# Mutating a minibinder against an N-acetyltransferase domain-containing protein

The target was an N-acetyltransferase domain-containing protein: MCAYACKGHIPPLESPRLRLRKMETGDAATMFACWSDPEVHRYMNLTGMSGREDAEDMIELLNELAKTEDALRWGIELKENGKLIGSCGFNYWQTKGAYKAEIGYELAKSYWRKGYMSEALRLILSFGYGTIRLNRMEALVDPRNTGSQALLSSMGWTQEGLLRQVQHTSTGFKDMLMYSLLHEEWLRLEAKRNAVSV

The starting design was a 67-residue minibinder: MPVKDMTKKEAAKEFRALHKKLKRKIRNGEPVTEGEFLRLFKQARALDERFHRAFLQIYYALMNGWQ

This is the structural model for those sequences.
């Protein structure tokens, strides 16, 4: 885990179109619009935000969780206009035992199907494997969330199976699909992609 | 009773009441609003590390399904 070396900072990451960065209070209006959209939070565990103050509080929470090494969440900034279009990160990670992390992510609907989320996830995967030195990435995906399933499959993740009643959520016990990507698989996928571009 | 000490005792009492309510809602499959959840976070932040750890139990119970 990079938390000790990062001392609770959220390190910036960059790609051609995106900058992953610490969210700030000034981002609250943009993130409120994103997080309050029913299509965006449909498969999230909470019921949606009632006001901008909730988004401010959520940003503060996520930044505090990074300080306490309980989670690490980046805002996804589109370089073109400097505005956040979503967020992604690690809901938790382990640097004892399994060396694994669980990822989470969402994107404002108007930015779907443009390759932005796969571009952002490549950044955090590279960070998790290279800097934190994790071995396994996991994602728990609602079986009804076909968009997230398609994204992870297109990125080469393995669907390991349905975990029955694995999450106790505000709407009861839920089955979730387990997706995973191993460090060695990531390296092979990256090598193939770089070979095509050379 | 000193005002400072009374305020801390009242804040802790309010935290425990909301924490218990949210645990009951989660146990029963009832929805938890973002407002309730974030209010618990702010109450824990105003107290100490023990309350923050108790808040994290709610966080992990609710946020485990974020995509």
């Amino acid at each position: 885990m990079c938390a000790y070396a990062c001392k609770g900072h959220i390190p910036p990451l960059e790609s051609p179109r995106l900058r992953l960065r610490k969210m700030e209070t000034g981002d609250a209006a943009t993130m409120f619009a994103c997080w309050s959209d029913p299509e965006v939070h449909r498969y999230m565990n909470l019921t949606g935000m009632s006001g901008r103050e909730d988004a401010e509080d959520m940003i503060e929470l996520l930044n505090e969780l990074a300080k306490t090494e309980d989670a690490l969440r980046w805002g996804i900034e589109l370089k073109e206009n400097g505005k956040l279009i979503g967020s992604c990160g690690f809901n938790y990670w382990q640097t004892k035992g399994a060396y694994k992390a669980e990822i989470g992510y969402e994107l404002a609907k108007s930015y779907w199907r443009k390759g932005y989320m796969s571009e952002a996830l490549r950044l955090i995967l590279s960070f998790g494997y290279g800097t934190i030195r994790l071995n396994r990435m996991e994602a728990l995906v609602d079986p009804r969330n076909t968009g997230s399933q398609a994204l992870l499959s297109s990125m080469g993740w393995t669907q390991e199976g349905l975990l029955r009643q694995v999450q106790h959520t505000s709407t009861g016990f839920k089955d979730m699909l387990m997706y995973s990507l191993l460090h060695e698989e990531w390296l092979r996928l990256e090598a193939k992609r770089n070979a095509v571009s050379v | 009773m000193p005002v400072k000490d009374m305020t801390k005792k009242e804040a802790a009492k309010e935290f425990r009441a909301l924490h218990k309510k949210l645990k009951r809602k989660i146990r029963n499959g009832e929805p938890v609003t973002e407002g309730e959840f974030l209010r618990l976070f702010k109450q824990a932040r105003a107290l100490d590390e023990r309350f923050h750890r108790a808040f994290l139990q709610i966080y992990y119970a609710l946020m485990n399904g974020w995509q």

All structures and changes in binding described here were predicted by computation, and none was measured.

The binder's second and third helices lay against a helical stretch of the target. Binder F37, F41 and F55 gathered around target L61, while binder Y59 rested on target L65. Binder K42 formed salt bridges with target E53 and D57, as did binder R45 with target E60. The binder's tail reached target M44, Y105 and E106. This design was the first lead.

## 1. F55→D

With F55→D, predicted affinity for the target worsened sharply. Binder F55, in the third helix, had leaned on target L61, and the variant could not be placed reliably. A short, charged aspartate was probably a poor partner for that leucine.

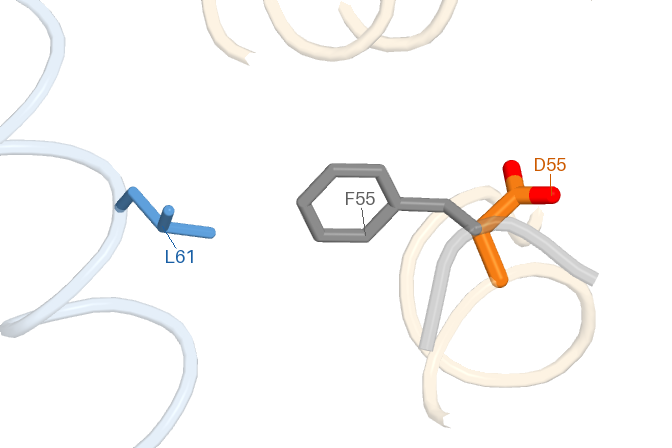
F55→D beside target L61, with the old side chain gray, the new one orange and the target's residues blue. Here and below, any dashes link polar atoms that lie close in one sampled model; the text goes by what most predictions agree on, which may be fewer bonds.

## 2. E30→S

The binder was changed by E30→S, and a large impairment of modelled binding followed. Binder E30, in a loop, had only grazed target S170, yet the serine variant had no dependable placement. So faint a contact did not explain the loss.

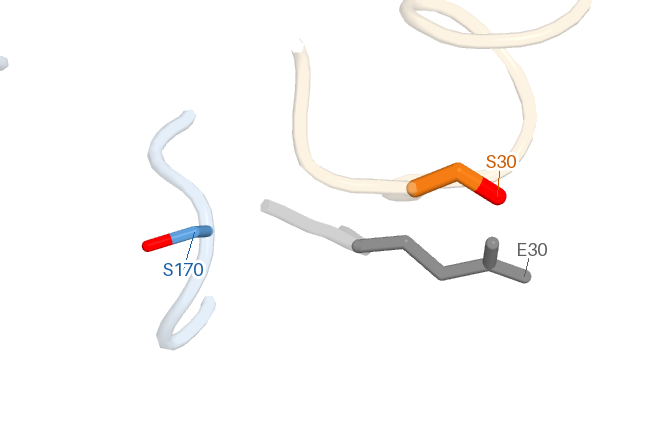
E30→S near target S170.

## 3. G29→D + Y59→K

The G29→D + Y59→K variant was predicted to bind far less avidly than the current lead. Binder G29 had brushed the target loop around S170, and binder Y59 had covered target L65. No trustworthy complex emerged. Replacing a flexible glycine or putting charge beside a leucine could each have hurt, but the pair did not separate them.

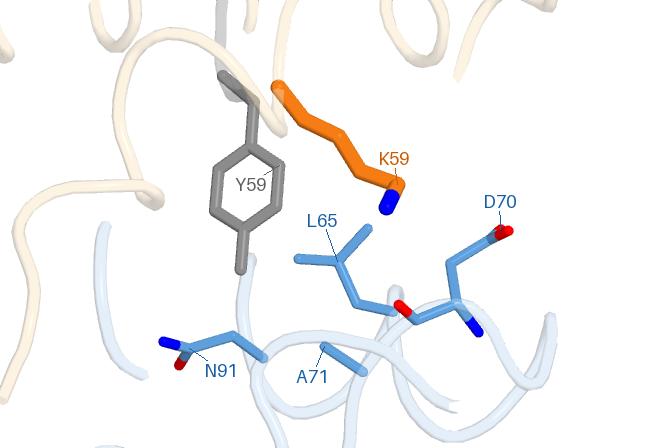
Y59→K with target L65, D70, A71 and N91.

## 4. F55→V + L62→E

If tested, F55→V + L62→E was expected to come out far behind the current lead. In the binder's third helix, F55 had met target L61 and L62 had skimmed target N45. The variant's position was uncertain. Valine may have lacked the ring's reach, though the new charge could also have been responsible.

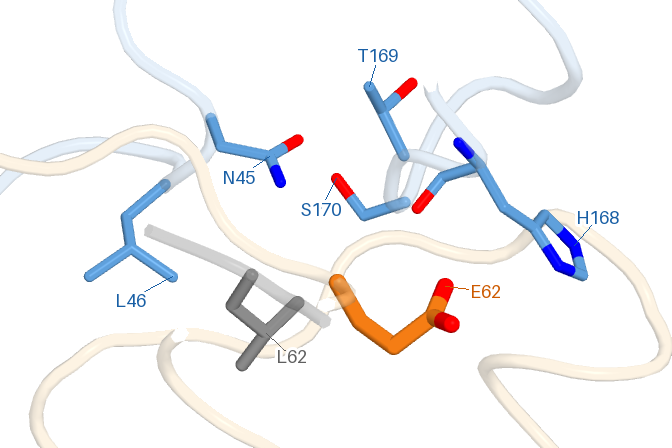
L62→E, laid onto the earlier design's pose, near target N45, L46 and H168.

## 5. Y59→V

Against the target, Y59→V made for a much worse predicted binder. Without the tyrosine that had rested on target L65, no reliable arrangement was found. Both valine and lysine had now appeared here in poor designs, suggesting a need for a long aromatic side chain.

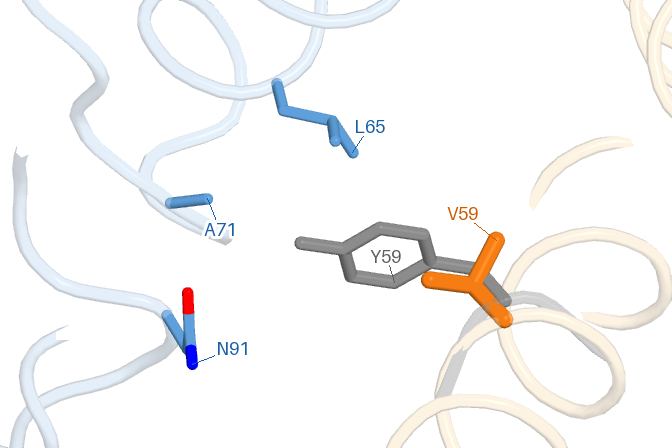
Y59→V, laid onto the earlier design's pose, near target L65, A71 and N91.

## 6. R27→L + E34→K

Per the model, binding after R27→L + E34→K moved neither clearly up nor down. Binder E34, in the second helix, had lain along target L46 through M49, hydrogen-bonding to T47 and G48. Lysine kept only the contacts with target G48 and M49, while binder L27 gained a backbone hydrogen bond to target H168. The glutamate's bonds seemed dispensable, unless the mutations offset each other. The starting design remained the current lead.

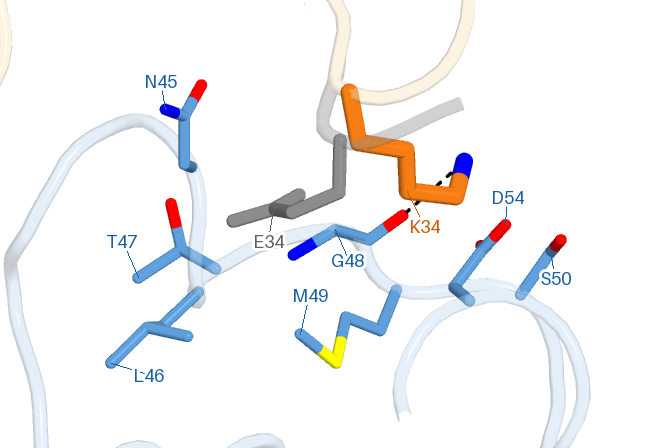
E34→K along target L46, T47, G48 and M49.

## 7. N64→R

With N64→R, computed affinity improved greatly. Binder N64, in the tail, had made a backbone hydrogen bond to target Q167. Arginine kept it, settled against target Y92 and L140, and formed salt bridges with target E102 and E138. Its length and positive charge probably suited these acidic strand residues. This design became the current lead.

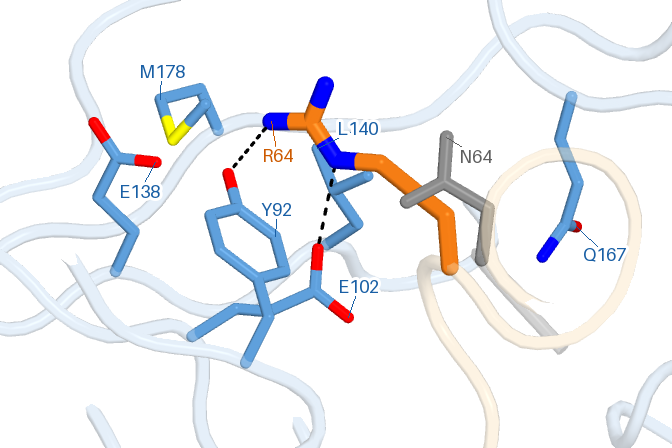
N64→R among target Y92, E102, E138, L140 and Q167.

## 8. E34→A

The binder was changed by E34→A, and predicted binding was enhanced. Glutamate had contacted target L46 through G48, with a hydrogen bond to the T47 backbone. Alanine nestled against target L46 and M49 and bonded to T47 backbone to backbone. A small nonpolar residue may have fitted this loop better than either glutamate or lysine. The current lead now carried N64→R + E34→A.

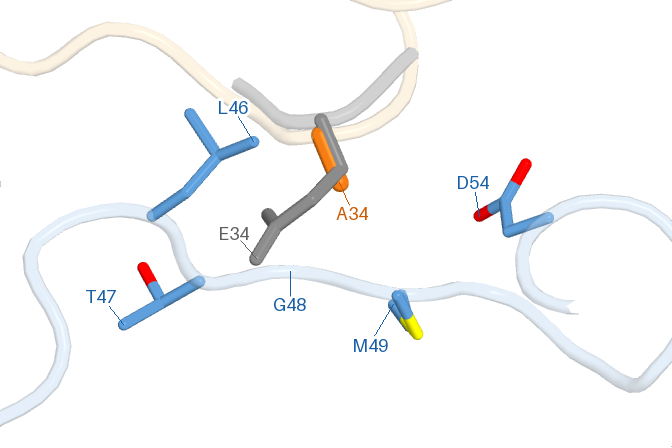
E34→A beside target L46, T47, G48 and M49.

## 9. I26→E + L62→I

The I26→E + L62→I variant was expected to bind about as well as the current lead. Binder position 26, in the first helix, only grazed target H168 either way. Binder I62 preserved the leucine's contact with target L46 and its backbone hydrogen bond to target N45, as might be expected of a conservative swap. Neither mutation was kept.

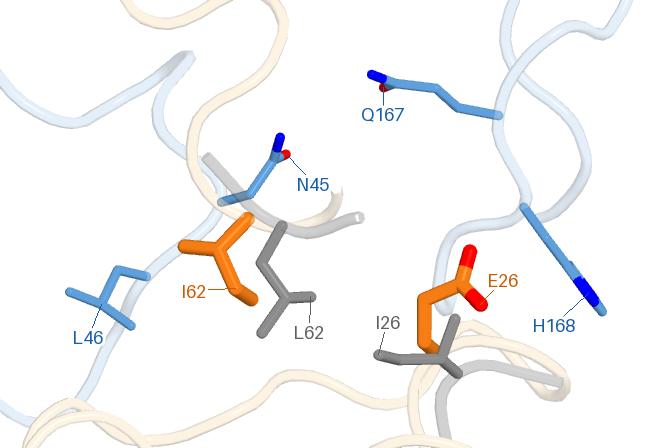
I26→E + L62→I with target N45, L46, Q167 and H168.

## 10. F37→W

F37→W was predicted to finish far behind the current lead. Binder F37, in the second helix, had spanned target L46 and L61, whereas tryptophan held no consistent contact. Binder A34 also lost target M49. The larger ring was probably too bulky for the space between the leucines.

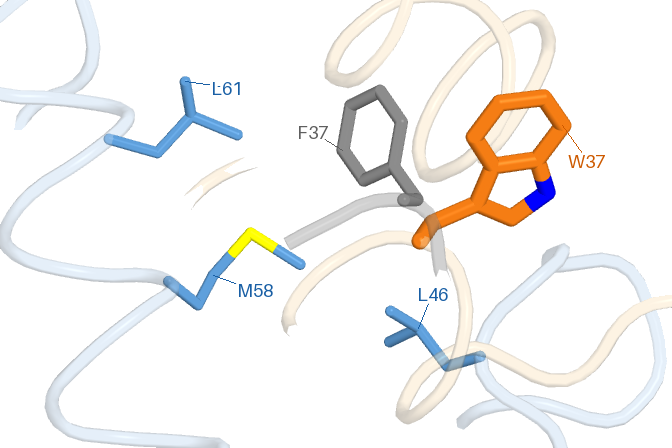
F37→W with target L46, M58 and L61.

## 11. E49→K + H52→W

Against the target, E49→K + H52→W made for a better modelled binder. In the binder's third helix, position 49 made no lasting target contact before or after. Binder H52 had touched target T68 and hydrogen-bonded to T68 and D70. Tryptophan retained these interactions and extended over target E64 and L65. Its broader ring plausibly helped, although neither mutation was tried alone. Both joined the current lead.

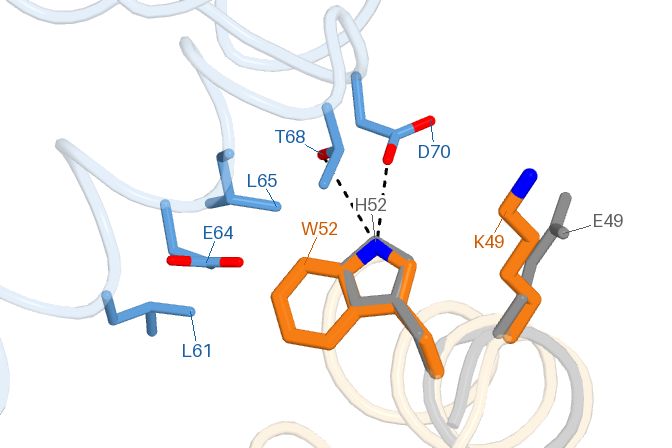
E49→K + H52→W with target E64, L65, T68 and D70.

## 12. F37→V + F41→A

Per the model, binding after F37→V + F41→A moved downward. Binder V37 lost target L61 and scarcely reached L46. Binder F41 had covered target E60, L61 and E64, but alanine met only L61. Removing both rings probably left too little nonpolar surface against the target helix, and the current lead stood.

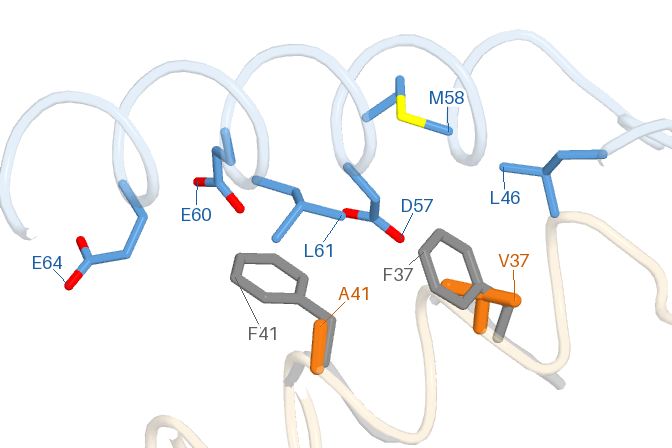
F37→V + F41→A with target L46, E60, L61 and E64.

## 13. N28→T + Y60→L

With N28→T + Y60→L, predicted affinity was roughly maintained. Binder position 28 stayed at the fringe of target H168, and binder L60 rested on target Y92 as the tyrosine had. An aliphatic side chain apparently sufficed there. Neither mutation was carried forward.

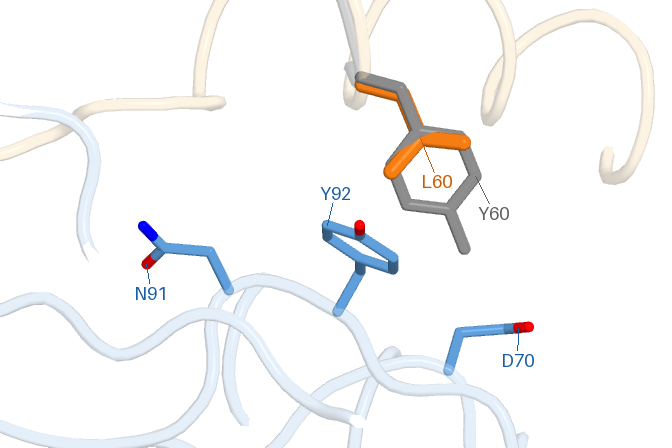
Y60→L near target D70, N91 and Y92.

## 14. G29→N

The binder was changed by G29→N, with no net effect on computed binding. The loop glycine's backbone hydrogen bond to target S170 gave way to a hydrogen bond with target H168 and contacts with H168 and G172. The trade appeared even, and the current lead kept glycine.

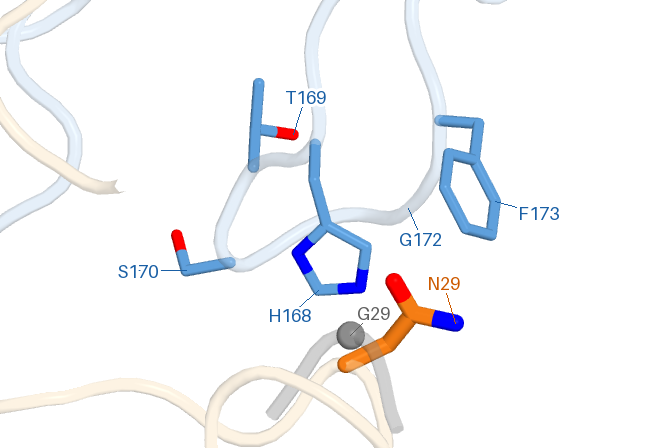
G29→N beside target H168, S170 and G172.

## 15. I26→H

The I26→H variant was predicted to bind about as avidly as the current lead. Isoleucine had brushed target H168, whereas histidine hydrogen-bonded to it. Polar bonds at an interface's edge often just replace bonds to water, which may explain the lack of gain. The mutation was not retained.

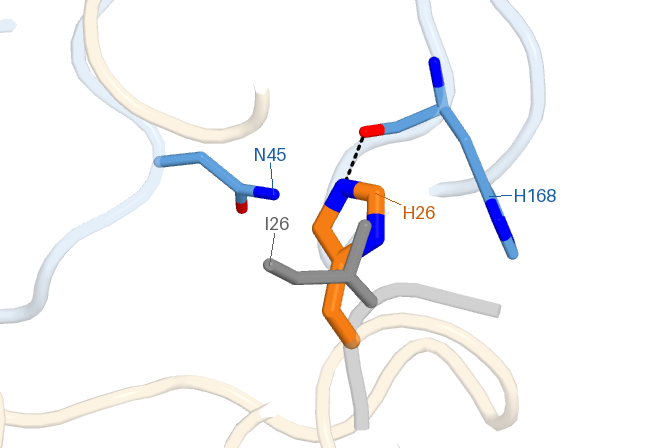
I26→H near target N45 and H168.

## 16. R27→Q + F55→Y

If tested, R27→Q + F55→Y was expected to come out level with the current lead. Binder position 27 exchanged its backbone hydrogen bond to target H168 for a glancing contact with target F173. Binder Y55 still leaned on target L61, suggesting that a ring supplied what aspartate and valine could not. The lead was unchanged.

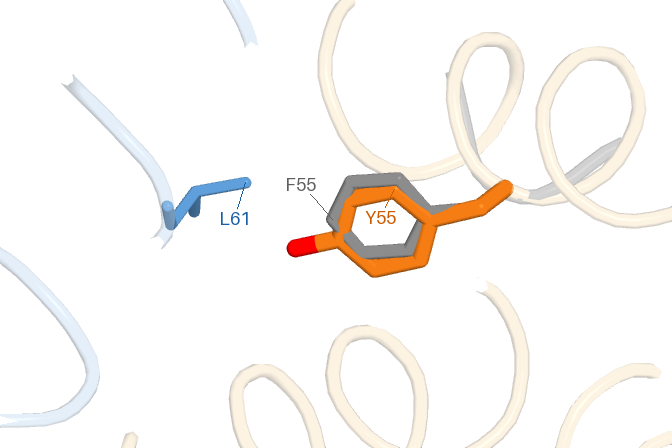
F55→Y beside target L61.

## 17. W66→I

Against the target, W66→I made for an essentially unchanged binder in the model. Binder W66, in the tail, had contacted target W35, M44, L62 and R73, while isoleucine only skimmed residues such as target N45, N91 and Y105. The contacts did not explain why this cost so little. The lead kept tryptophan.

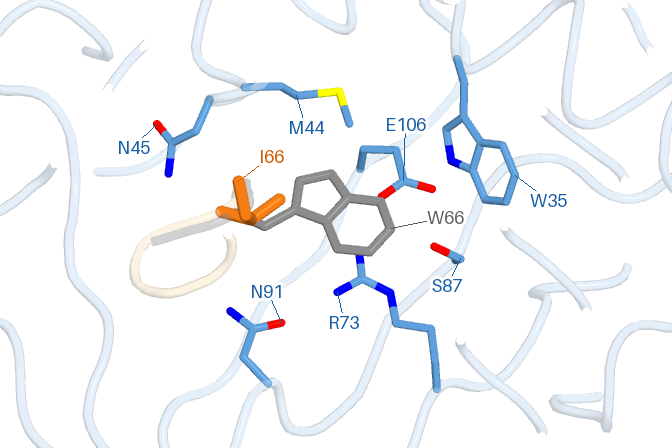
W66→I among target W35, M44, R73 and N91.

## The best design and what the target wanted

Design 11, carrying E34→A + E49→K + H52→W + N64→R, ranked best. It had a confidently modelled interface and was predicted to bind far better than the start.

Its sequence was: MPVKDMTKKEAAKEFRALHKKLKRKIRNGEPVTAGEFLRLFKQARALDKRFWRAFLQIYYALMRGWQ

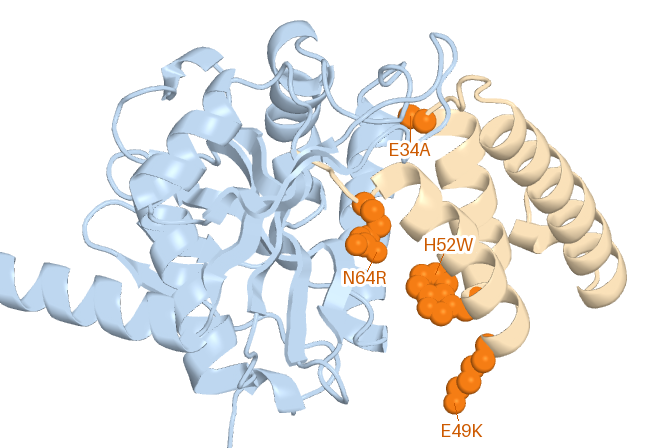
The final complex, with the target pale blue, the binder pale orange and side chains that differ from the start as orange spheres.

The predictions favored an aromatic core at binder positions 37, 41, 55 and 59, covering target L46, L61 and L65. Phenylalanine suited 37 and 41, phenylalanine or tyrosine suited 55, and tyrosine suited 59, although 41 was changed only together with 37. Around this core they favored arginine at binder 64 facing target E102, a small alanine at binder 34 against target M49, and tryptophan at binder 52 over the target helix, tried only with lysine at 49.

Binder positions 26 to 28, 60 and 66 tolerated the substitutions tried. The predictions argued against shrinking the core rings, putting charge in their place, enlarging binder F37 to tryptophan or, for reasons the contacts left unclear, replacing binder E30 with serine.